Engineer: The target is a gamma-glutamylcyclotransferase AIG2-like domain-containing protein from Wenyingzhuangia: MYKLFTYGTLQDETVQQMLFNKKIKGIPDSIIGFDKKEINLEGNIYPILIKNQKSLEKIKGTCYNLSESDILICDEYEGCEYKRITTKLTSGIKAWVYISSKE

The starting binder is a nanobody: QVQLQESGGGLVQAGGSLRLSCAASGSFRDLQIAGWYRQAPGKQRELVAAISRRGRGNYANSVKGRFTISRDNAANTVYLQMNSLKPEDTAVYYCNVLVRDEFGFHVLYWGQGTQVTVSS

Where do they meet?

Analyst: The binder's framework, CDR1 and CDR2 cover the target helix bearing Thr14, Met18 and Leu19. Its loops also reach target Glu76, Tyr77 and Glu78, and CDR3 extends to the target's strand residues Leu41, Tyr46 and Ile48. Numbering is sequential along each chain, not an antibody scheme. All structures and binding changes here are computed, not measured.

Engineer: With that design as the baseline, what does R29K+I33L+N96W+F105Q do?

Analyst: Binder Arg29 forms a salt bridge with target Glu81, Ile33 and Asn96 touch target Met18, and Phe105 rests on target Tyr46 and Ile48. Computed binding goes down. No reliable pose emerges; tryptophan may crowd Met18, but no replacement is isolated.

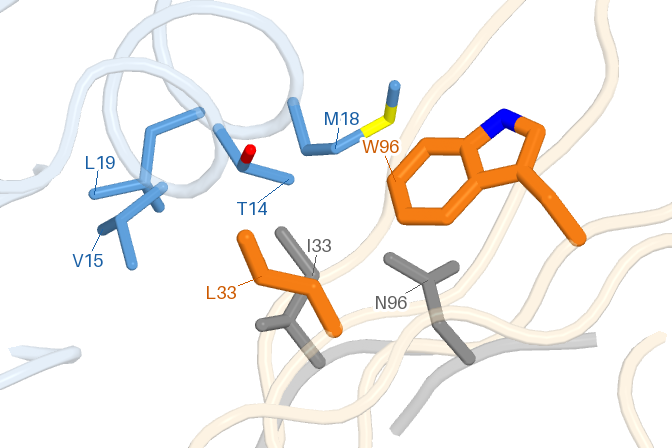
I33L and N96W near target Met18 and Leu19, with old side chains gray, new ones orange and target residues blue. The close-ups each come from a single predicted structure, whose polar contacts are dashed; a bond that most other predictions lack is treated as absent in the text.

Engineer: And A34E+D101V+E102A+F103V?

Analyst: Binder Ala34 and Asp101 graze target Met18 and Tyr46 respectively, Glu102 sits near the like-charged target Glu42, and Phe103 touches target Leu41. Predicted binding is about unchanged, so the baseline stays. Val101 and Ala102 meet target Tyr46, and Val103 shifts to target Tyr82 and Tyr98. Losing binder Arg29's salt bridge may offset these gains.

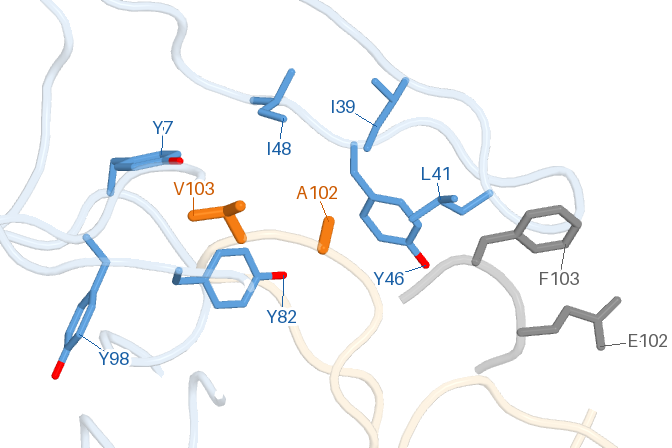
F103V and E102A near target Leu41, Tyr46 and Tyr82, with the old binder overlaid on the new pose.

Engineer: What about I33V+R100K+F105P+H106N?

Analyst: Binder Ile33 contacts target Met18 and Leu19, Arg100 hydrogen-bonds to the target backbone at Tyr77 and Glu78, Phe105 covers the strand patch, and His106 touches target Tyr77. This mutant comes out far behind in the prediction, without a dependable pose. Proline could distort CDR3.

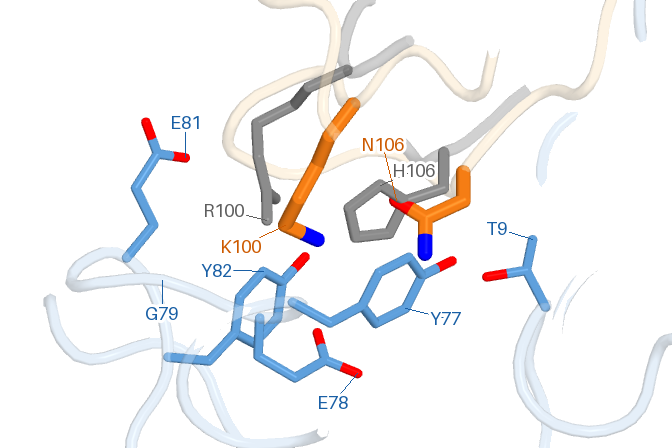
H106N and R100K near target Tyr77 and Glu78, overlaid on the baseline pose.

Engineer: How does R29P+A34H+E102Y+F103W fare?

Analyst: Binder Arg29 pairs with target Glu81, while Ala34, Glu102 and Phe103 lie by target Met18, Glu42 and Leu41 respectively. The predicted effect is negative. The placement is uncertain, so crowding by the larger rings is only a guess.

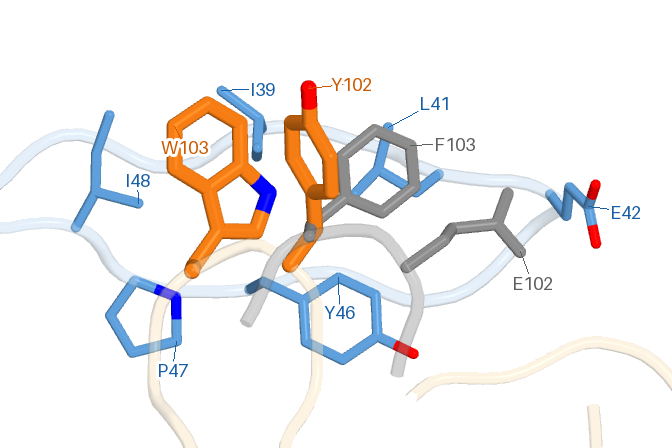
F103W and E102Y near target Leu41 and Glu42, overlaid on the baseline pose.

Engineer: And R56Y+Y59W+F103H+F105G?

Analyst: Binder Arg56 skims target Leu19 and Ile73, Tyr59's backbone bonds to target Asn21, and both phenylalanines cover the strand patch. The mutant is expected to reduce affinity. It has no convincing pose; glycine at 105 plausibly gives up useful hydrophobic packing.

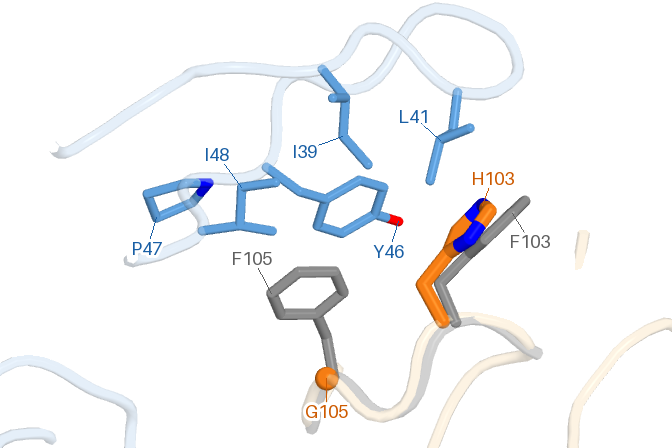
F105G and F103H near target Leu41, Tyr46 and Ile48, overlaid on the baseline pose.

Engineer: What does I33V+H106N do?

Analyst: Binder Ile33 lies against target Met18 and Leu19, and His106 against target Tyr77. Computed binding stays about level, and neither replacement is kept. Val33 retains only Met18, while Asn106 adds a hydrogen bond to Tyr77's backbone. The earlier large loss with this pair therefore probably involves R100K or F105P.

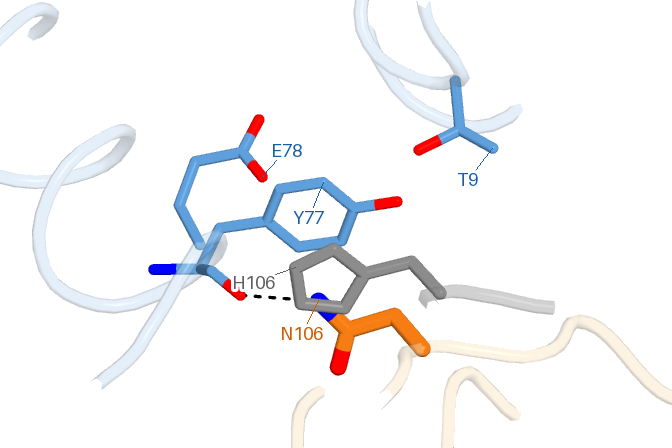
H106N beside target Thr9, Tyr77 and Glu78.

Engineer: And F103E+F105V?

Analyst: Binder Phe103 touches target Leu41, and Phe105 touches target Tyr46 and Ile48. The mutant comes out behind in the prediction, with no trustworthy pose. Removing both rings may leave this version of CDR3 poorly anchored.

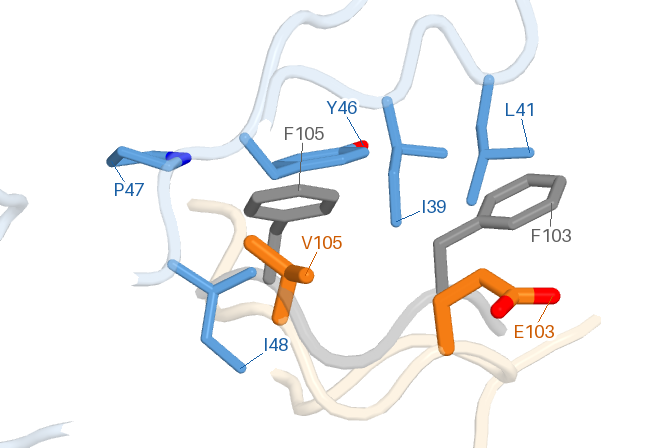
F105V and F103E near target Leu41, Tyr46 and Ile48.

Engineer: What about L98V+R100K+D101T+H106N?

Analyst: Binder Leu98 touches target Val15 and Tyr77, Arg100 bonds to the target backbone at Tyr77 and Glu78, Asp101 grazes target Tyr46, and His106 leans on target Tyr77. Computed binding goes up, and this becomes the baseline. Val98 keeps Tyr77, Lys100 keeps the backbone bonds, Asn106 bonds to Tyr77's backbone, and Thr101 reaches target Leu41. Binder Glu102 also escapes target Glu42. Better loop packing and less repulsion may explain the gain, though no replacement earns sole credit.

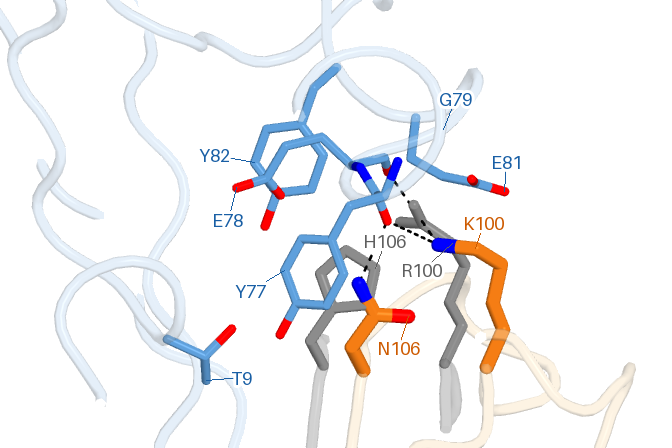
R100K and H106N beside target Tyr77, Glu78 and Glu81.

Engineer: From there, what does R29E+Q32I+R53I+Y109N do?

Analyst: Binder Arg29 pairs with target Glu81, Gln32 bonds to target Glu76's backbone, Arg53 brushes that glutamate, and Tyr109 bonds to target Glu42. The predicted effect is strongly negative, and the pose is unresolved. Removing two arginines and adding an acid probably suits this acidic surface poorly.

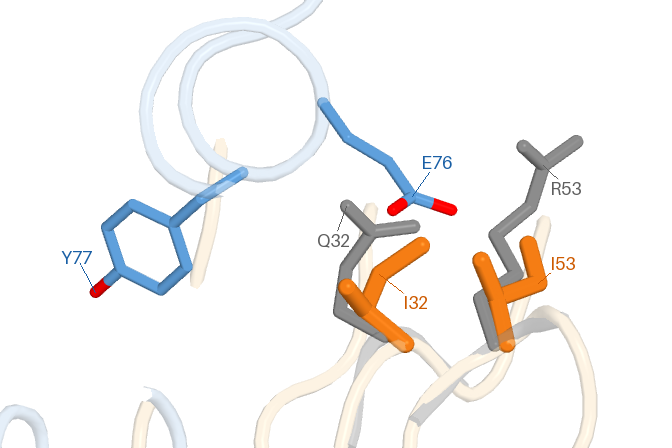
Q32I and R53I near target Glu76 and Tyr77, overlaid on the baseline pose.

Engineer: And N106M+Y109M?

Analyst: Binder Asn106 hydrogen-bonds to target Tyr77's backbone, and Tyr109 to target Glu42. Computed binding goes down. Met106 touches target Thr9, Tyr77 and Glu78, while Met109 finds no lasting partner. The added packing apparently fails to repay the lost bonds and binder Leu108's lost contact with target Thr14.

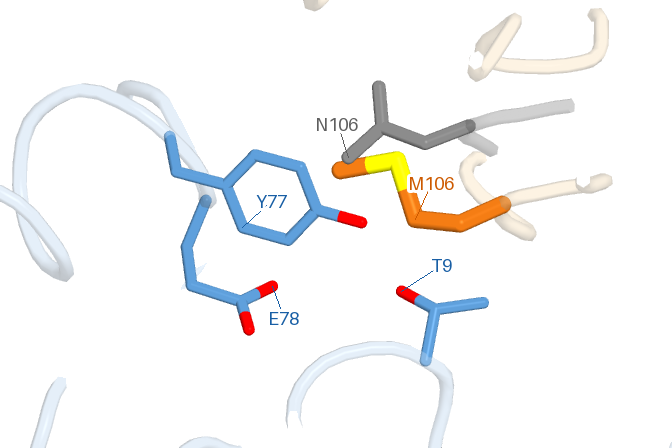
N106M beside target Thr9, Tyr77 and Glu78.

Engineer: How does I33Q+Y59T fare?

Analyst: Binder Ile33 sits on target Met18 and Leu19, and Tyr59's backbone bonds to target Asn21. This pair is expected to reduce affinity. Gln33 keeps both contacts, but Thr59 disengages, and binder Ala50 and Asn58 lose their hold on Met18. That suggests CDR2 loosens from the helix.

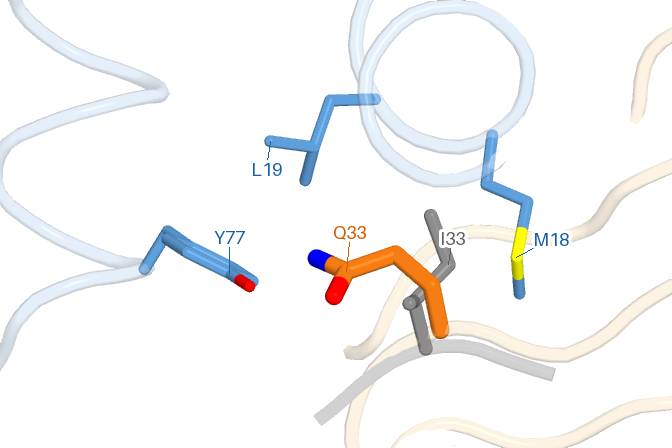
I33Q beside target Met18, Leu19 and Tyr77.

Engineer: What about I33M+G35L+R54Y+L108S?

Analyst: Binder Ile33 contacts target Met18, which Gly35 only grazes; Arg54 forms a salt bridge with target Glu76, and Leu108 touches target Thr14. Computed binding goes down sharply. With no reliable pose, crowding around Met18 is a possible but unproven cause.

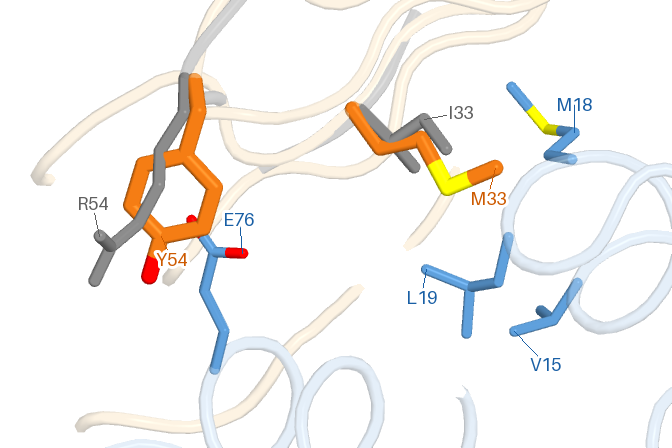
I33M and R54Y near target Met18 and Glu76, overlaid on the baseline pose.

Engineer: And A34G+Y109L?

Analyst: Binder Ala34 hardly reaches target Met18, and Tyr109 bonds to target Glu42. The predicted effect is roughly neutral, so the baseline stays. Leu109 loses that bond, while binder Ile33 gains target Tyr77. The Glu42 bond seems dispensable, which points toward position 106 in the double-methionine mutant's loss.

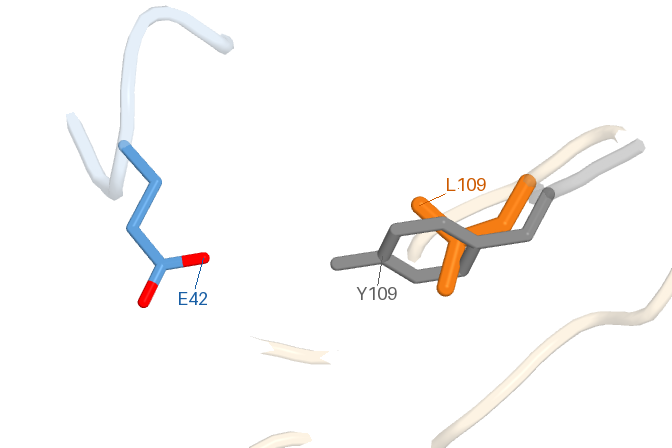
Y109L near target Glu42.

Engineer: What does I33V+A34V+N58D+Y59M do?

Analyst: Binder Ile33 and Ala34 lie by target Met18, Asn58 bonds to Met18's backbone, and Tyr59's backbone bonds to target Asn21. The mutant falls far behind in the prediction and lacks a credible pose. Aspartate cannot donate a hydrogen bond as asparagine's amide can, which may contribute.

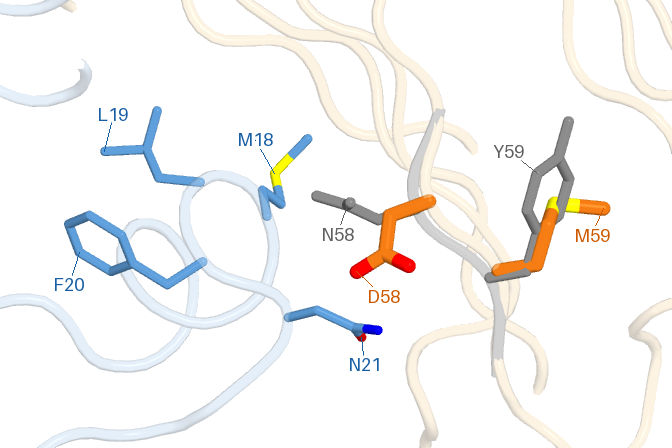
N58D and Y59M near target Met18 and Asn21, overlaid on the baseline pose.

Engineer: And Q32P+F103E?

Analyst: Binder Gln32 bonds to target Glu76's backbone, and Phe103 now only skims target Glu81. The predicted effect is strongly positive, making this the baseline. Pro32 rests against target Tyr77, as does binder Ile33. Binder Ser52 gains a bond to target Glu76, and Asn58 to target Leu19's backbone. Glu103 scarcely reaches target Ile48, so proline settling CDR1 is an attractive explanation, but the two replacements are not separated.

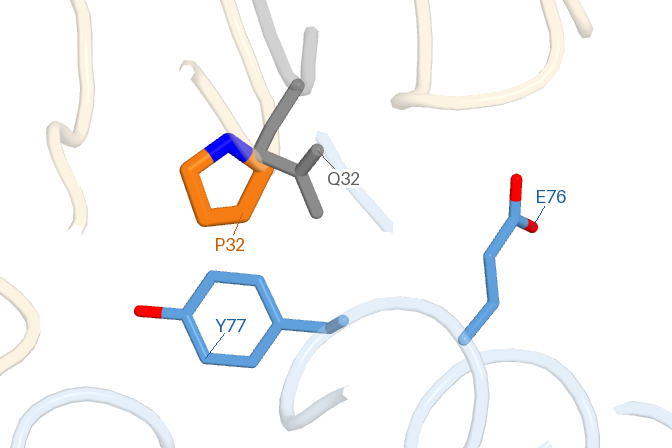
Q32P beside target Glu76 and Tyr77.

Engineer: How does I33V+A34G+R54G+F105V fare?

Analyst: Binder Ile33 touches target Met18, Leu19 and Tyr77, Ala34 grazes Met18, and Arg54 contacts target Glu76. Phe105 spreads over target Lys37 to Ile39 and Tyr46 to Ile48. The mutant is expected to enhance affinity and becomes the baseline. Val33 keeps its partners, Gly54 retains a backbone bond to Glu76, and Val105 sits on Ile39, Tyr46 and Ile48. Binder Thr101 regains target Leu41, and Asn106 its bond to target Tyr77, perhaps because CDR3 seats more closely. F103E and F105V, unfavorable together earlier, are now both present, so context seems to matter.

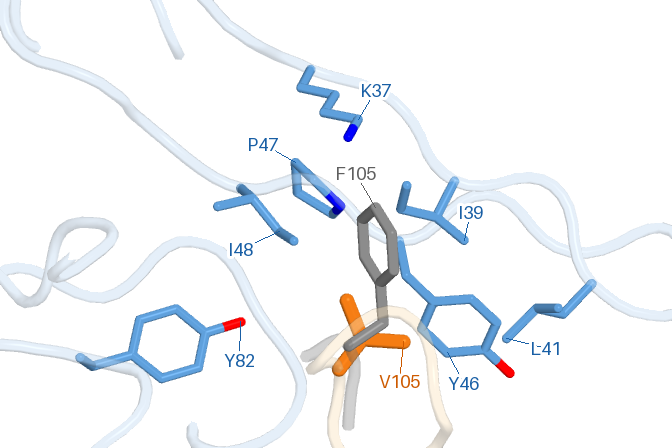
F105V beside target Ile39, Tyr46 and Ile48.

Engineer: What about G57T+V98D+V105F+N106L?

Analyst: Binder Gly57 has no stable contact, Val98 and Asn106 engage target Tyr77, and Val105 covers the strand patch. Computed binding goes down. Thr57 stays free, Asp98 bonds to Tyr77, and Phe105 spreads out again, but Leu106 loses the backbone bond. That loss and the cost of burying an acid may outweigh the wider contact.

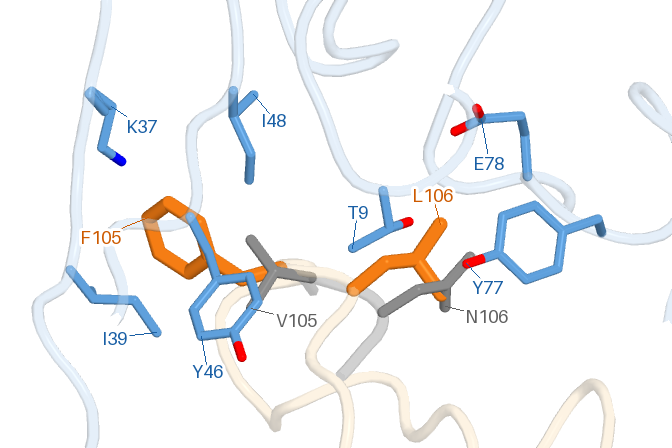
V105F and N106L near target Ile39, Tyr46 and Tyr77.

Engineer: And N58D+K100Y+V105Y+N106Y?

Analyst: Binder Asn58, Lys100 and Asn106 all bond to target backbone, Lys100 also pairs with target Glu81, and Val105 occupies the strand patch. The mutant comes out far behind in the prediction, with no dependable pose. Lost hydrogen bonds, added negative charge and bulky tyrosines could all contribute.

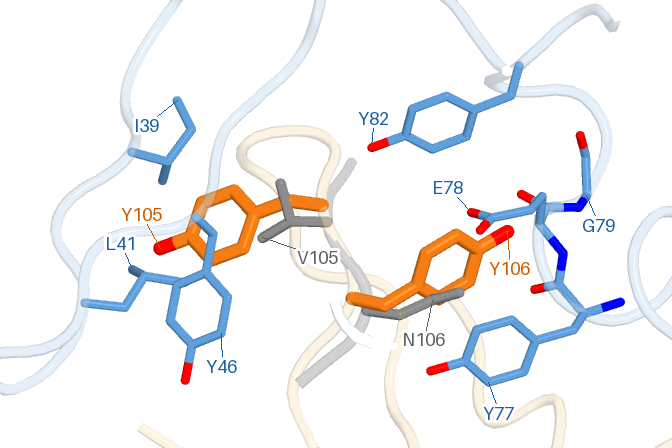
N106Y and V105Y near target Tyr46 and Tyr77, overlaid on the baseline pose.

Engineer: Which design is best overall?

Analyst: The one carrying Q32P+I33V+A34G+R54G+L98V+R100K+D101T+F103E+F105V+H106N. It comes out far ahead of the start in the prediction, with a confidently modelled interface.

Its sequence is: QVQLQESGGGLVQAGGSLRLSCAASGSFRDLPVGGWYRQAPGKQRELVAAISRGGRGNYANSVKGRFTISRDNAANTVYLQMNSLKPEDTAVYYCNVVVKTEEGVNVLYWGQGTQVTVSS

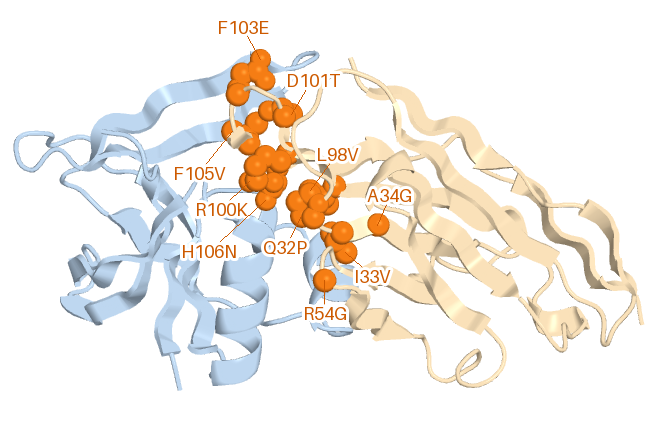
The final complex, with the target pale blue, the binder pale orange and side chains that differ from the start as orange spheres.

Engineer: What does this target want from a binder?

Analyst: The predictions favor compact side chains around target Met18 and Tyr77: binder Val33, Ala50 and Asn96 at the methionine, and Pro32 and Val98 at the tyrosine. Binder Tyr37, Leu108 and Trp110 cover target Thr14. The target's Ile39, Tyr46 and Ile48 suit a hydrophobic residue at binder position 105, with valine sufficient in the final loop.

They also favor hydrogen-bond donors facing exposed target backbone, namely binder Asn58, Lys100 and Asn106, and positive charge from binder Arg29, Arg56 and Lys100 near target Glu76 and Glu81.

They disfavor mutants with acids at binder positions 29, 58 or 98, extra bulk near target Met18, glycine, proline or glutamine at binder 105, or methionine, leucine or tyrosine in place of binder Asn106. These lessons come from combined replacements, so each remains an inference.